# Tuning a minibinder against peroxisome assembly protein 12

Our target is peroxisome assembly protein 12 from Diploscapter pachys, possibly just one domain of it: MGNTILKKNALWTPPPAPHKLLSEAEVLSLDTYKCPLCLKRRVNDTVLSVSGYVFCFNCIDTHVKRYNACPVTGLASNNQQLIRLYIQ

We start from this 94-residue minibinder: SEEMRARIFLAFVNLLRYLLKKLGGKDIIPKDIKEIVKKFSDEEIEIMKSNMKEVAQGKLSEEKKNELREIFRKHPEYKELVELAESVLNKLNQ

The predicted pose of the binder on its target:
Amino acid sequence: MGNTILKKNALWTPPPAPHKLLSEAEVLSLDTYKCPLCLKRRVNDTVLSVSGYVFCFNCIDTHVKRYNACPVTGLASNNQQLIRLYIQ
Amino acid sequence: SEEMRARIFLAFVNLLRYLLKKLGGKDIIPKDIKEIVKKFSDEEIEIMKSNMKEVAQGKLSEEKKNELREIFRKHPEYKELVELAESVLNKLNQ
Repeated sequence: MGNTILKKNALWTPPPAPHKLLSEAEVLSLDTYKCPLCLKRRVNDTVLSVSGYVFCFNCIDTHVKRYNACPVTGLASNNQQLIRLYIQ
Repeated sequence: SEEMRARIFLAFVNLLRYLLKKLGGKDIIPKDIKEIVKKFSDEEIEIMKSNMKEVAQGKLSEEKKNELREIFRKHPEYKELVELAESVLNKLNQ
């Protein structure tokens, strides 16, 4: 009984701990053009309104759909709180 | 919540810094943001939060620009913050 359960659990391990995410201080130190999730120049700059941090649209949309939280602050979040940034 | 207020304020300041740099201005980094936010009322913080989309999109009305200017001008002791806000709002004016 127990051995079979342990072997099945080895094939289906729980998800790993959350990704290594930058602390708020680390994010504030980034170049203003970098996404805190992918660490590359942002594509389709998007602010998460509950925390005000700016990300690539795809990076933050994927993250909040999966985790329902801001990757920097941990504040509860959803994709309706995403605002595309535009410069005229 | 004091933490939430500081987060909203930092969000707005970070947006202003991003916009100023994008618009060709020098980066202005206000010091002591977490202490400064304590001087702003909850209503002023909510105005920043509620206007974040229009600021980000460069579609802020002159009335809303003036409202934001007045909020920051109430605290002239925070010279860098006022300069940051004024610089962005003036450049959005075209």

Now the site. The binder's first helix runs from the target's L75, past helical E24 and L28 and the small S51 and G52, to a patch around R42, D45, L85 and I87. Its third helix reaches the target's I83 through K53. Every structure and outcome here is computed, with no experiment behind it.

## 1. L10→K

We assess L10→K, and the binder is predicted to far outperform the starting design. In helix 1, leucine rested against the target's L28; lysine instead forms a salt bridge with the target's E24, which the binder's R7 gives up. The binder's N14 also gains a hydrogen bond to the backbone of target S51. Perhaps pairing the charges from here seats the helix better. This becomes the current lead.

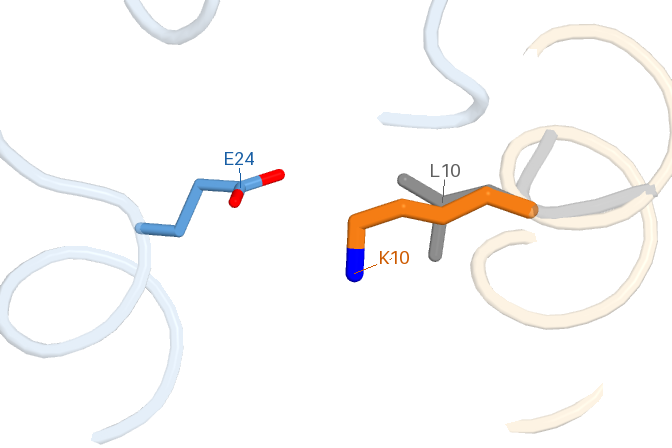
L10→K beside target E24, with the old binder laid onto the new pose, the old side chain gray, the new one orange and the target blue. Each close-up shows one of several predicted models, with close polar atoms joined by dashes; a bond that most other predictions lack is treated as absent in the text.

## 2. A11→N/L15→M/M52→L/G58→M

Relative to the current lead, A11→N/L15→M/M52→L/G58→M greatly weakens the predicted association. The binder's A11 and M52 lay against the target's S51 and S49, while L15 and G58 only grazed the surface. The variant cannot be placed reliably, so we cannot single out a swap.

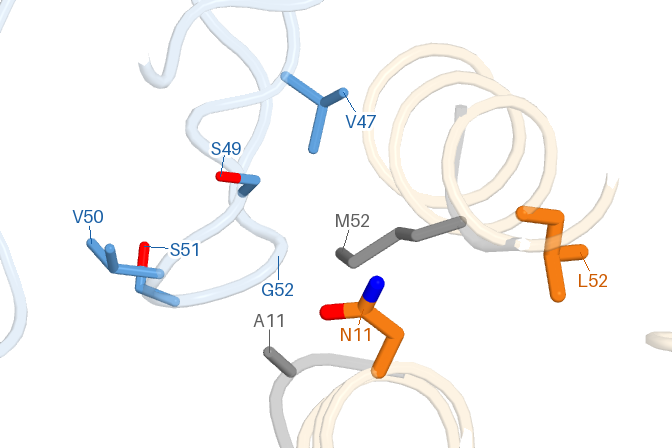
A11→N and M52→L on the earlier pose, near target S49, S51 and G52.

## 3. L23→M

When we apply L23→M, binding should stay about the same. In helix 1, methionine leans more fully on the target's I87 than leucine did, and the binder's L19 joins it. Either greasy side chain seems adequate, and we keep leucine.

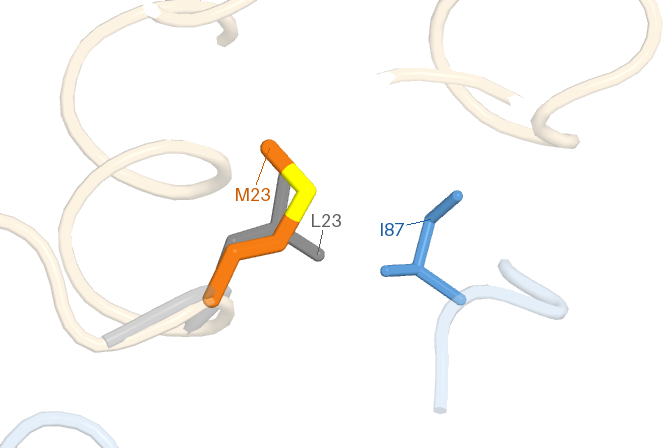
L23→M beside target I87.

## 4. M52→W

We make one swap, M52→W, and the predicted outcome is a steep decline. This helix 3 position still meets the target's S49 and now reaches G52 too. The contacts don't explain the loss, though a rigid double ring may fit less comfortably than flexible methionine.

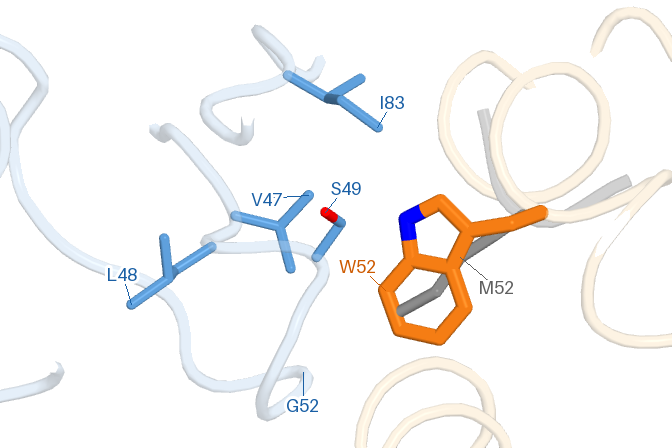
M52→W near target V47, S49, G52 and I83.

## 5. R7→H/A11→Q/N14→Y/Y18→E

Set against the current lead, R7→H/A11→Q/N14→Y/Y18→E is far inferior in predicted binding. These swaps rewrite helix 1's contacts with the target's L75, S51, Y53 and V54, and no dependable complex emerges. Glutamate at 18 would replace a ring with negative charge near the target's acidic D45, which is one possible problem.

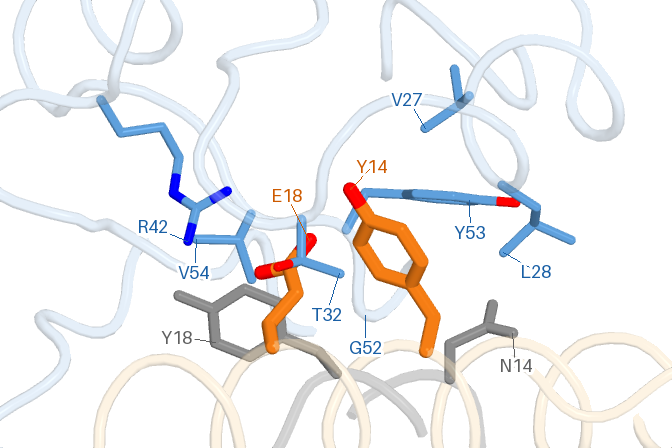
Y18→E and N14→Y near target R42, G52, Y53 and V54.

## 6. K10→A/R17→F/Q57→K/L92→E

Our model suggests that K10→A/R17→F/Q57→K/L92→E badly hinders recognition. Alanine cannot keep the salt bridge to the target's E24. The other swaps alter residues that met the target's L28, bonded to its R84 backbone and skimmed its I87. With the binding mode now uncertain, the causes stay entangled.

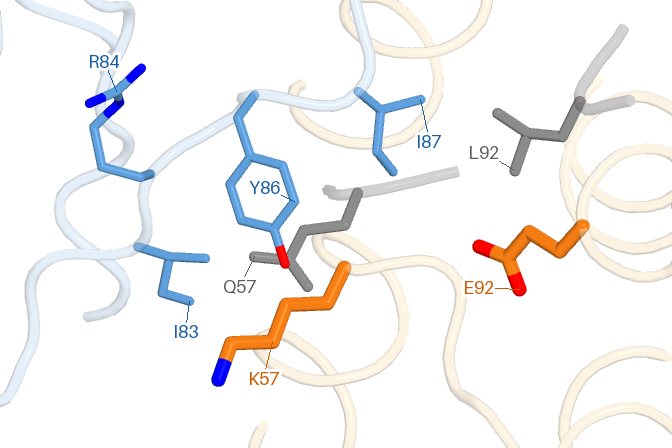
Q57→K and L92→E near target R84, Y86 and I87.

## 7. A6→Y/R7→S/I29→P/K39→S

We assess A6→Y/R7→S/I29→P/K39→S, and the binder is predicted to outperform the current lead. Binder positions 6, 29 and 39 make no lasting target contact before or after. Arginine at 7 lay against the target's L75, whereas serine only brushes V50 and L75, and the binder's K22 loses a salt bridge to target D45. The contacts don't account for the gain. We carry all four swaps forward.

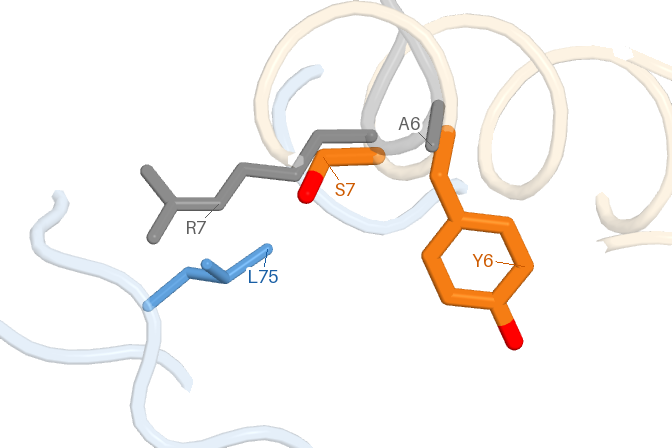
R7→S and A6→Y, with target L75.

## 8. M52→T/K53→Q/A56→Y/Q57→L

Relative to the current lead, M52→T/K53→Q/A56→Y/Q57→L sharply weakens the modelled association. These positions form helix 3's contact face, spanning the target's S49, I83, R84 and Y86. Tyrosine needs much more room than alanine, and leucine lacks glutamine's hydrogen-bonding amide. Either could matter, but we have no trustworthy structure to inspect.

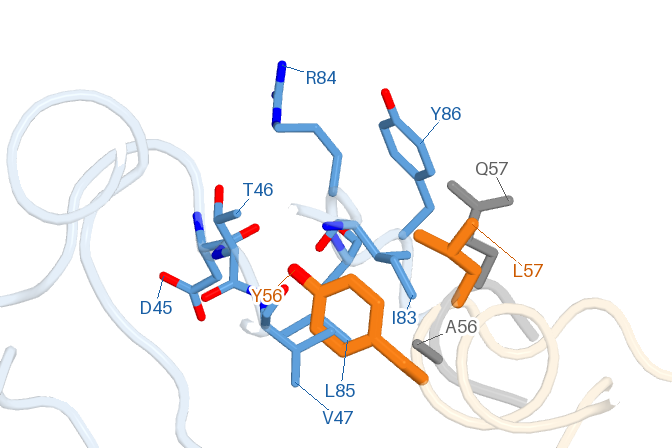
A56→Y and Q57→L on the earlier pose, near target I83, R84, L85 and Y86.

## 9. L23→R

When we apply L23→R, binding should weaken. The binder's leucine sat against the target's I87, and arginine finds no steady partner. Since methionine was tolerated here, the likely requirement is a nonpolar side chain to cover that isoleucine. Leucine stays.

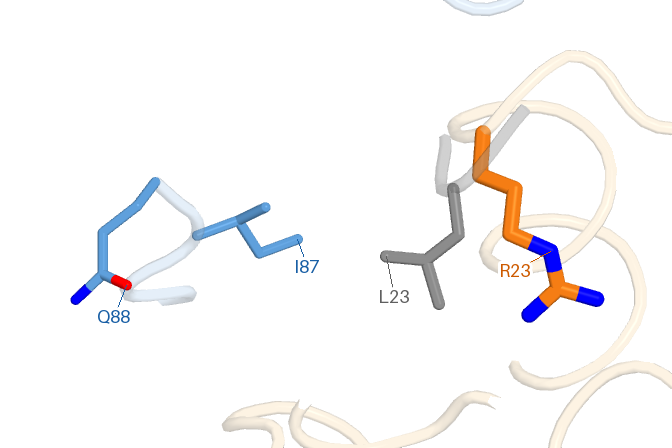
L23→R near target I87 and Q88.

## 10. A11→Q

We make a lone swap, A11→Q, and predicted binding declines severely. The binder's alanine nestles against the target's S51; with glutamine, the model finds no convincing placement. Helix 1 probably passes too close here for a long side chain. Design 5 contained this swap, which could have been enough to sink it.

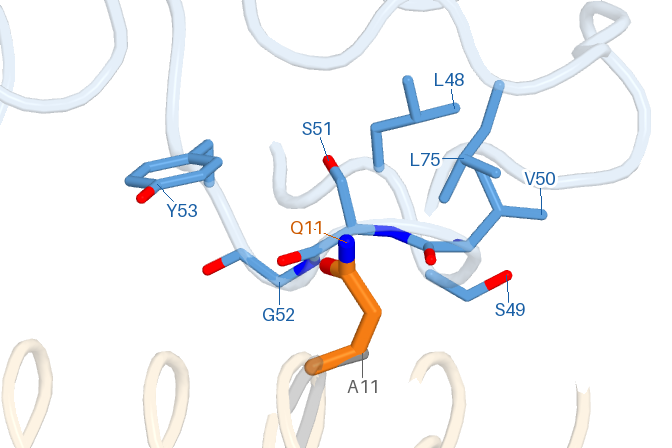
A11→Q on the earlier pose, near target S49, S51 and G52.

## 11. A11→T/L19→F/L23→M/K53→R

Set against the current lead, A11→T/L19→F/L23→M/K53→R comes out far inferior in modelled binding. Threonine trades contact with the target's S51 for hydrogen bonds to the backbone of S49 and G52. Meanwhile, binder positions 19, 22 and 23 come away from the target's I87, and 53 leaves I83. New hydrogen bonds, we infer, need not repay lost packing.

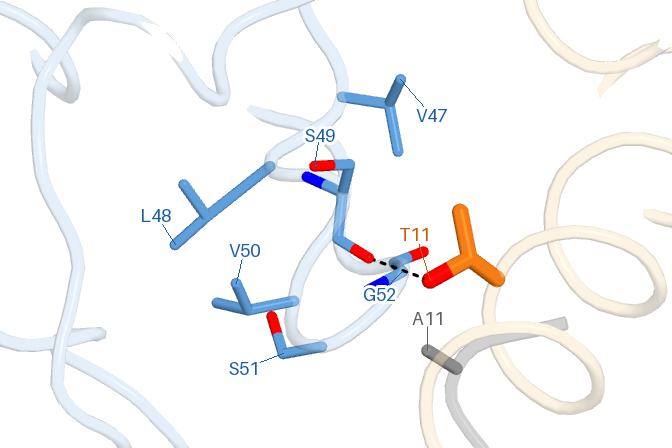
A11→T near target S49, S51 and G52.

## 12. L19→Y/K21→N/K22→Q/Q57→N

Our model suggests that L19→Y/K21→N/K22→Q/Q57→N strongly hinders recognition. On the binder, N21 hydrogen-bonds to the target's T32, Q22 keeps contact with I87, and Y19 only skims L85 and Y86. At 57, asparagine loses the bond to the target's R84 backbone. Its shorter reach is a plausible cause, though not an isolated one.

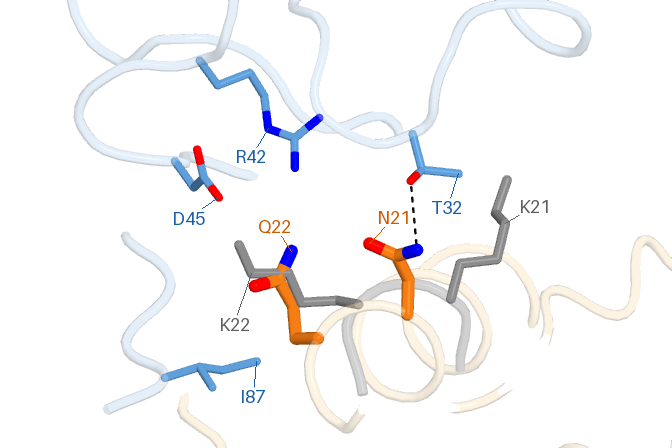
K22→Q and K21→N near target T32, R42, D45 and I87.

## 13. Q57→W

We assess Q57→W, and the binder is predicted to fall far short of the current lead. In helix 3, glutamine lay against the target's I83 and Y86 while bonding to the R84 backbone. Tryptophan keeps Y86 and a bond to R84, but loses I83. Apparently a hydrogen bond alone is insufficient, and shape matters too.

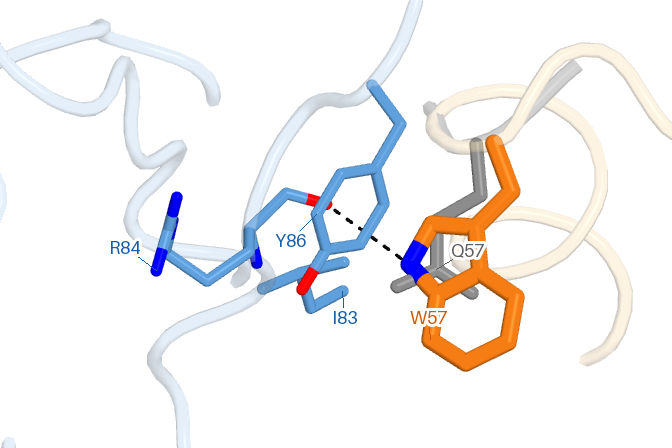
Q57→W beside target I83, R84 and Y86.

## 14. A11→K/N14→D/L23→V/Q57→F

Relative to the current lead, A11→K/N14→D/L23→V/Q57→F greatly weakens the computed association, and the variant has no reliable position on the target. Lysine brings a long side chain to the spot by the target's S51, and phenylalanine cannot donate a side-chain bond to R84. Aspartate likewise lacks N14's donor group, and valine has less reach toward the target's I87. Any could contribute.

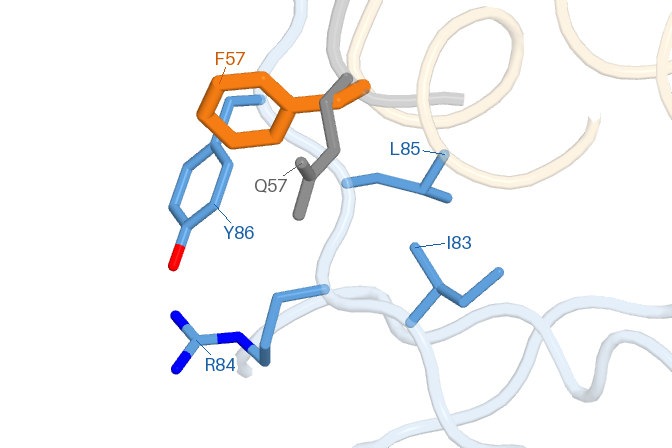
Q57→F on the earlier pose, near target I83, R84 and Y86.

## 15. Q57→L

When we apply Q57→L, binding should weaken greatly. Leucine still touches the target's Y86, but loses both I83 and the bond to the R84 backbone. Taken with tryptophan, this suggests that the binder benefits from glutamine's combination of a slender chain and a polar tip.

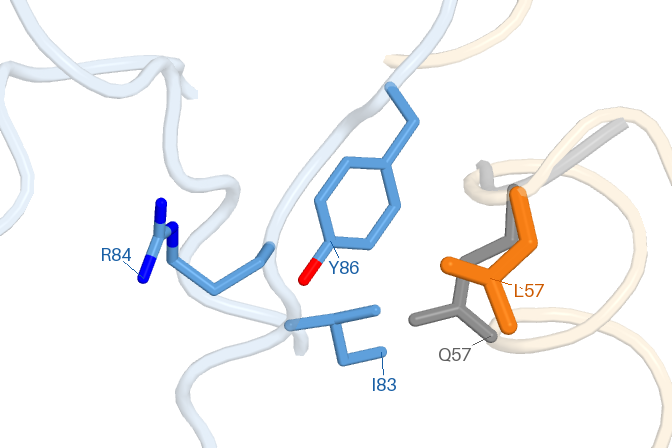
Q57→L beside target I83, R84 and Y86.

## 16. S7→L/L15→Q/K21→H/Q57→Y

We introduce S7→L/L15→Q/K21→H/Q57→Y, and the predicted outcome is a large decline. The binder's S7 and L15 made glancing contacts near the target's V50 and V47, and K21 rested on T32. The variant's placement is unresolved. Losing Q57 is a natural suspect, given the single swaps there.

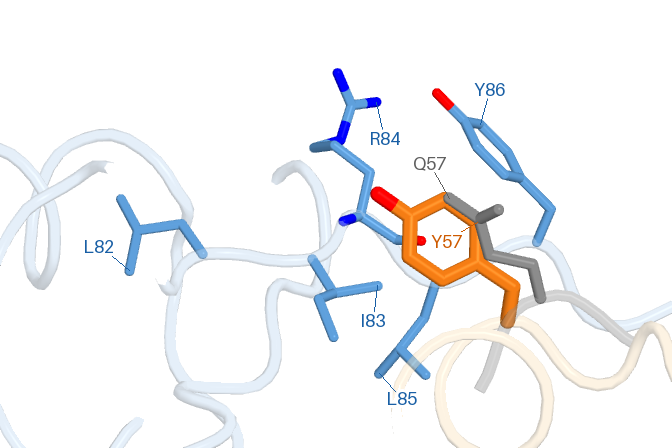
Q57→Y on the earlier pose, near target I83, R84 and Y86.

## 17. Y18→F

Set against the current lead, Y18→F is superior in predicted binding. The ring in helix 1 stays against the target's T32, R42, V54 and L85, while removing the hydroxyl ends the hydrogen bonds to R42 and D45. The binder's L15 and K22 settle against target V47 and L85, and its A56 gains a backbone hydrogen bond with Y86, although Q57 leaves I83. Perhaps the hydroxyl was preventing a closer overall fit. We adopt this design.

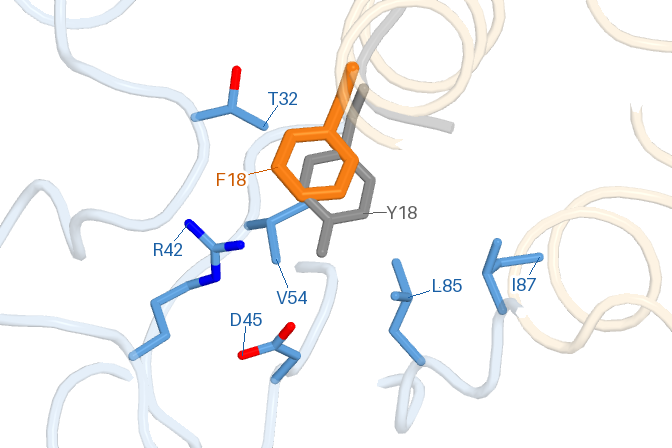
Y18→F among target T32, R42, D45, V54 and L85.

## 18. N14→M

Our model suggests that N14→M makes little difference to recognition. Methionine keeps asparagine's contact with the target's G52 and Y53 but loses the bond to the S51 backbone, and contacts with target V47, L28 and L85 lapse elsewhere. That hydrogen bond therefore looks dispensable. We keep N14.

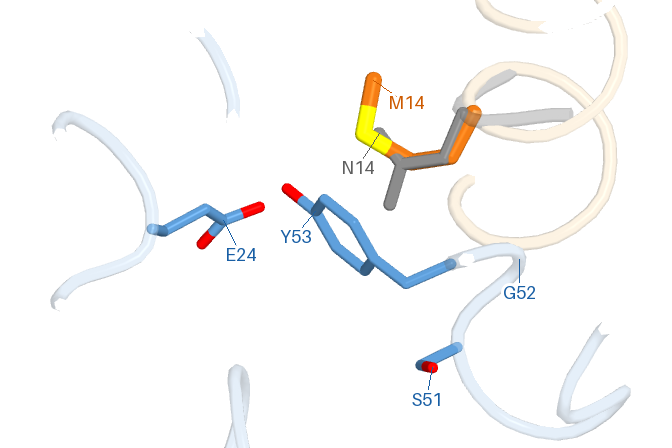
N14→M near target S51, G52 and Y53.

## 19. N14→I/F18→V/M52→A/Q57→N

We assess N14→I/F18→V/M52→A/Q57→N, and the binder is predicted to do far worse than the current lead. Isoleucine still meets the target's G52 and Y53, but valine hardly reaches R42, V54 and L85, alanine leaves S49, and asparagine drops the R84 bond. The whole binder shifts, probably because several supports shrink at once.

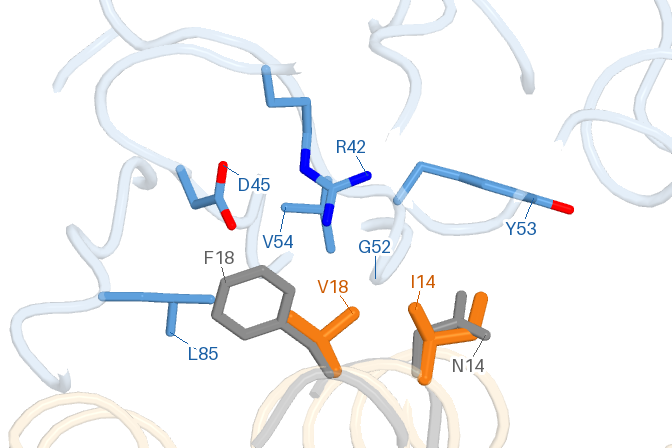
F18→V and N14→I near target R42, Y53, V54 and L85, with the old binder laid onto the new pose.

## What the predictions favor

The best overall is design 17, carrying A6→Y/R7→S/L10→K/Y18→F/I29→P/K39→S. It has a confidently modelled interface and is predicted to bind far better than the starting design.

Here is its sequence: SEEMRYSIFKAFVNLLRFLLKKLGGKDIPPKDIKEIVKSFSDEEIEIMKSNMKEVAQGKLSEEKKNELREIFRKHPEYKELVELAESVLNKLNQ

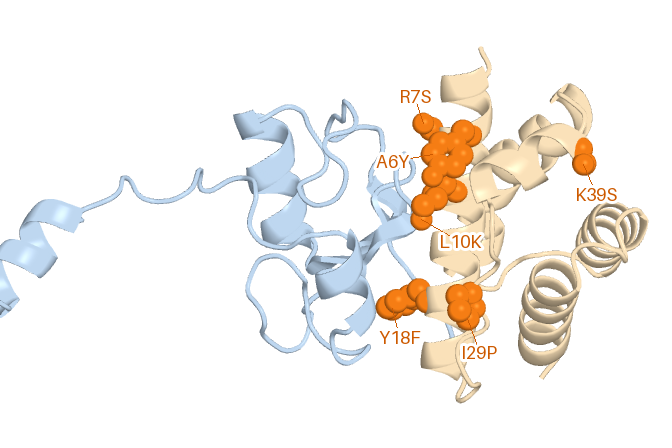
The final complex, with the target pale blue, the binder pale orange and the side chains that differ from the start as orange spheres.

Along the binder's helix 1, the predictions favor lysine at 10 to pair with the target's E24, and a small alanine at 11 against S51. At 18 they prefer phenylalanine to tyrosine for covering the target's T32, R42, V54 and L85. Position 23 suits leucine or methionine against target I87, and 14 accepts asparagine or methionine over G52 and Y53.

On helix 3, they favor flexible methionine at 52 by the target's S49, and glutamine at 57 to lie against Y86 and bond to the R84 backbone. The binder's K53 and A56 complete that face, though neither is tested alone.

They discourage a long side chain at 11, arginine at 23, tryptophan at 52, and replacing Q57 with a greasy or bulky residue. In these models, the target seems to reward a close fit more than extra hydrogen bonds.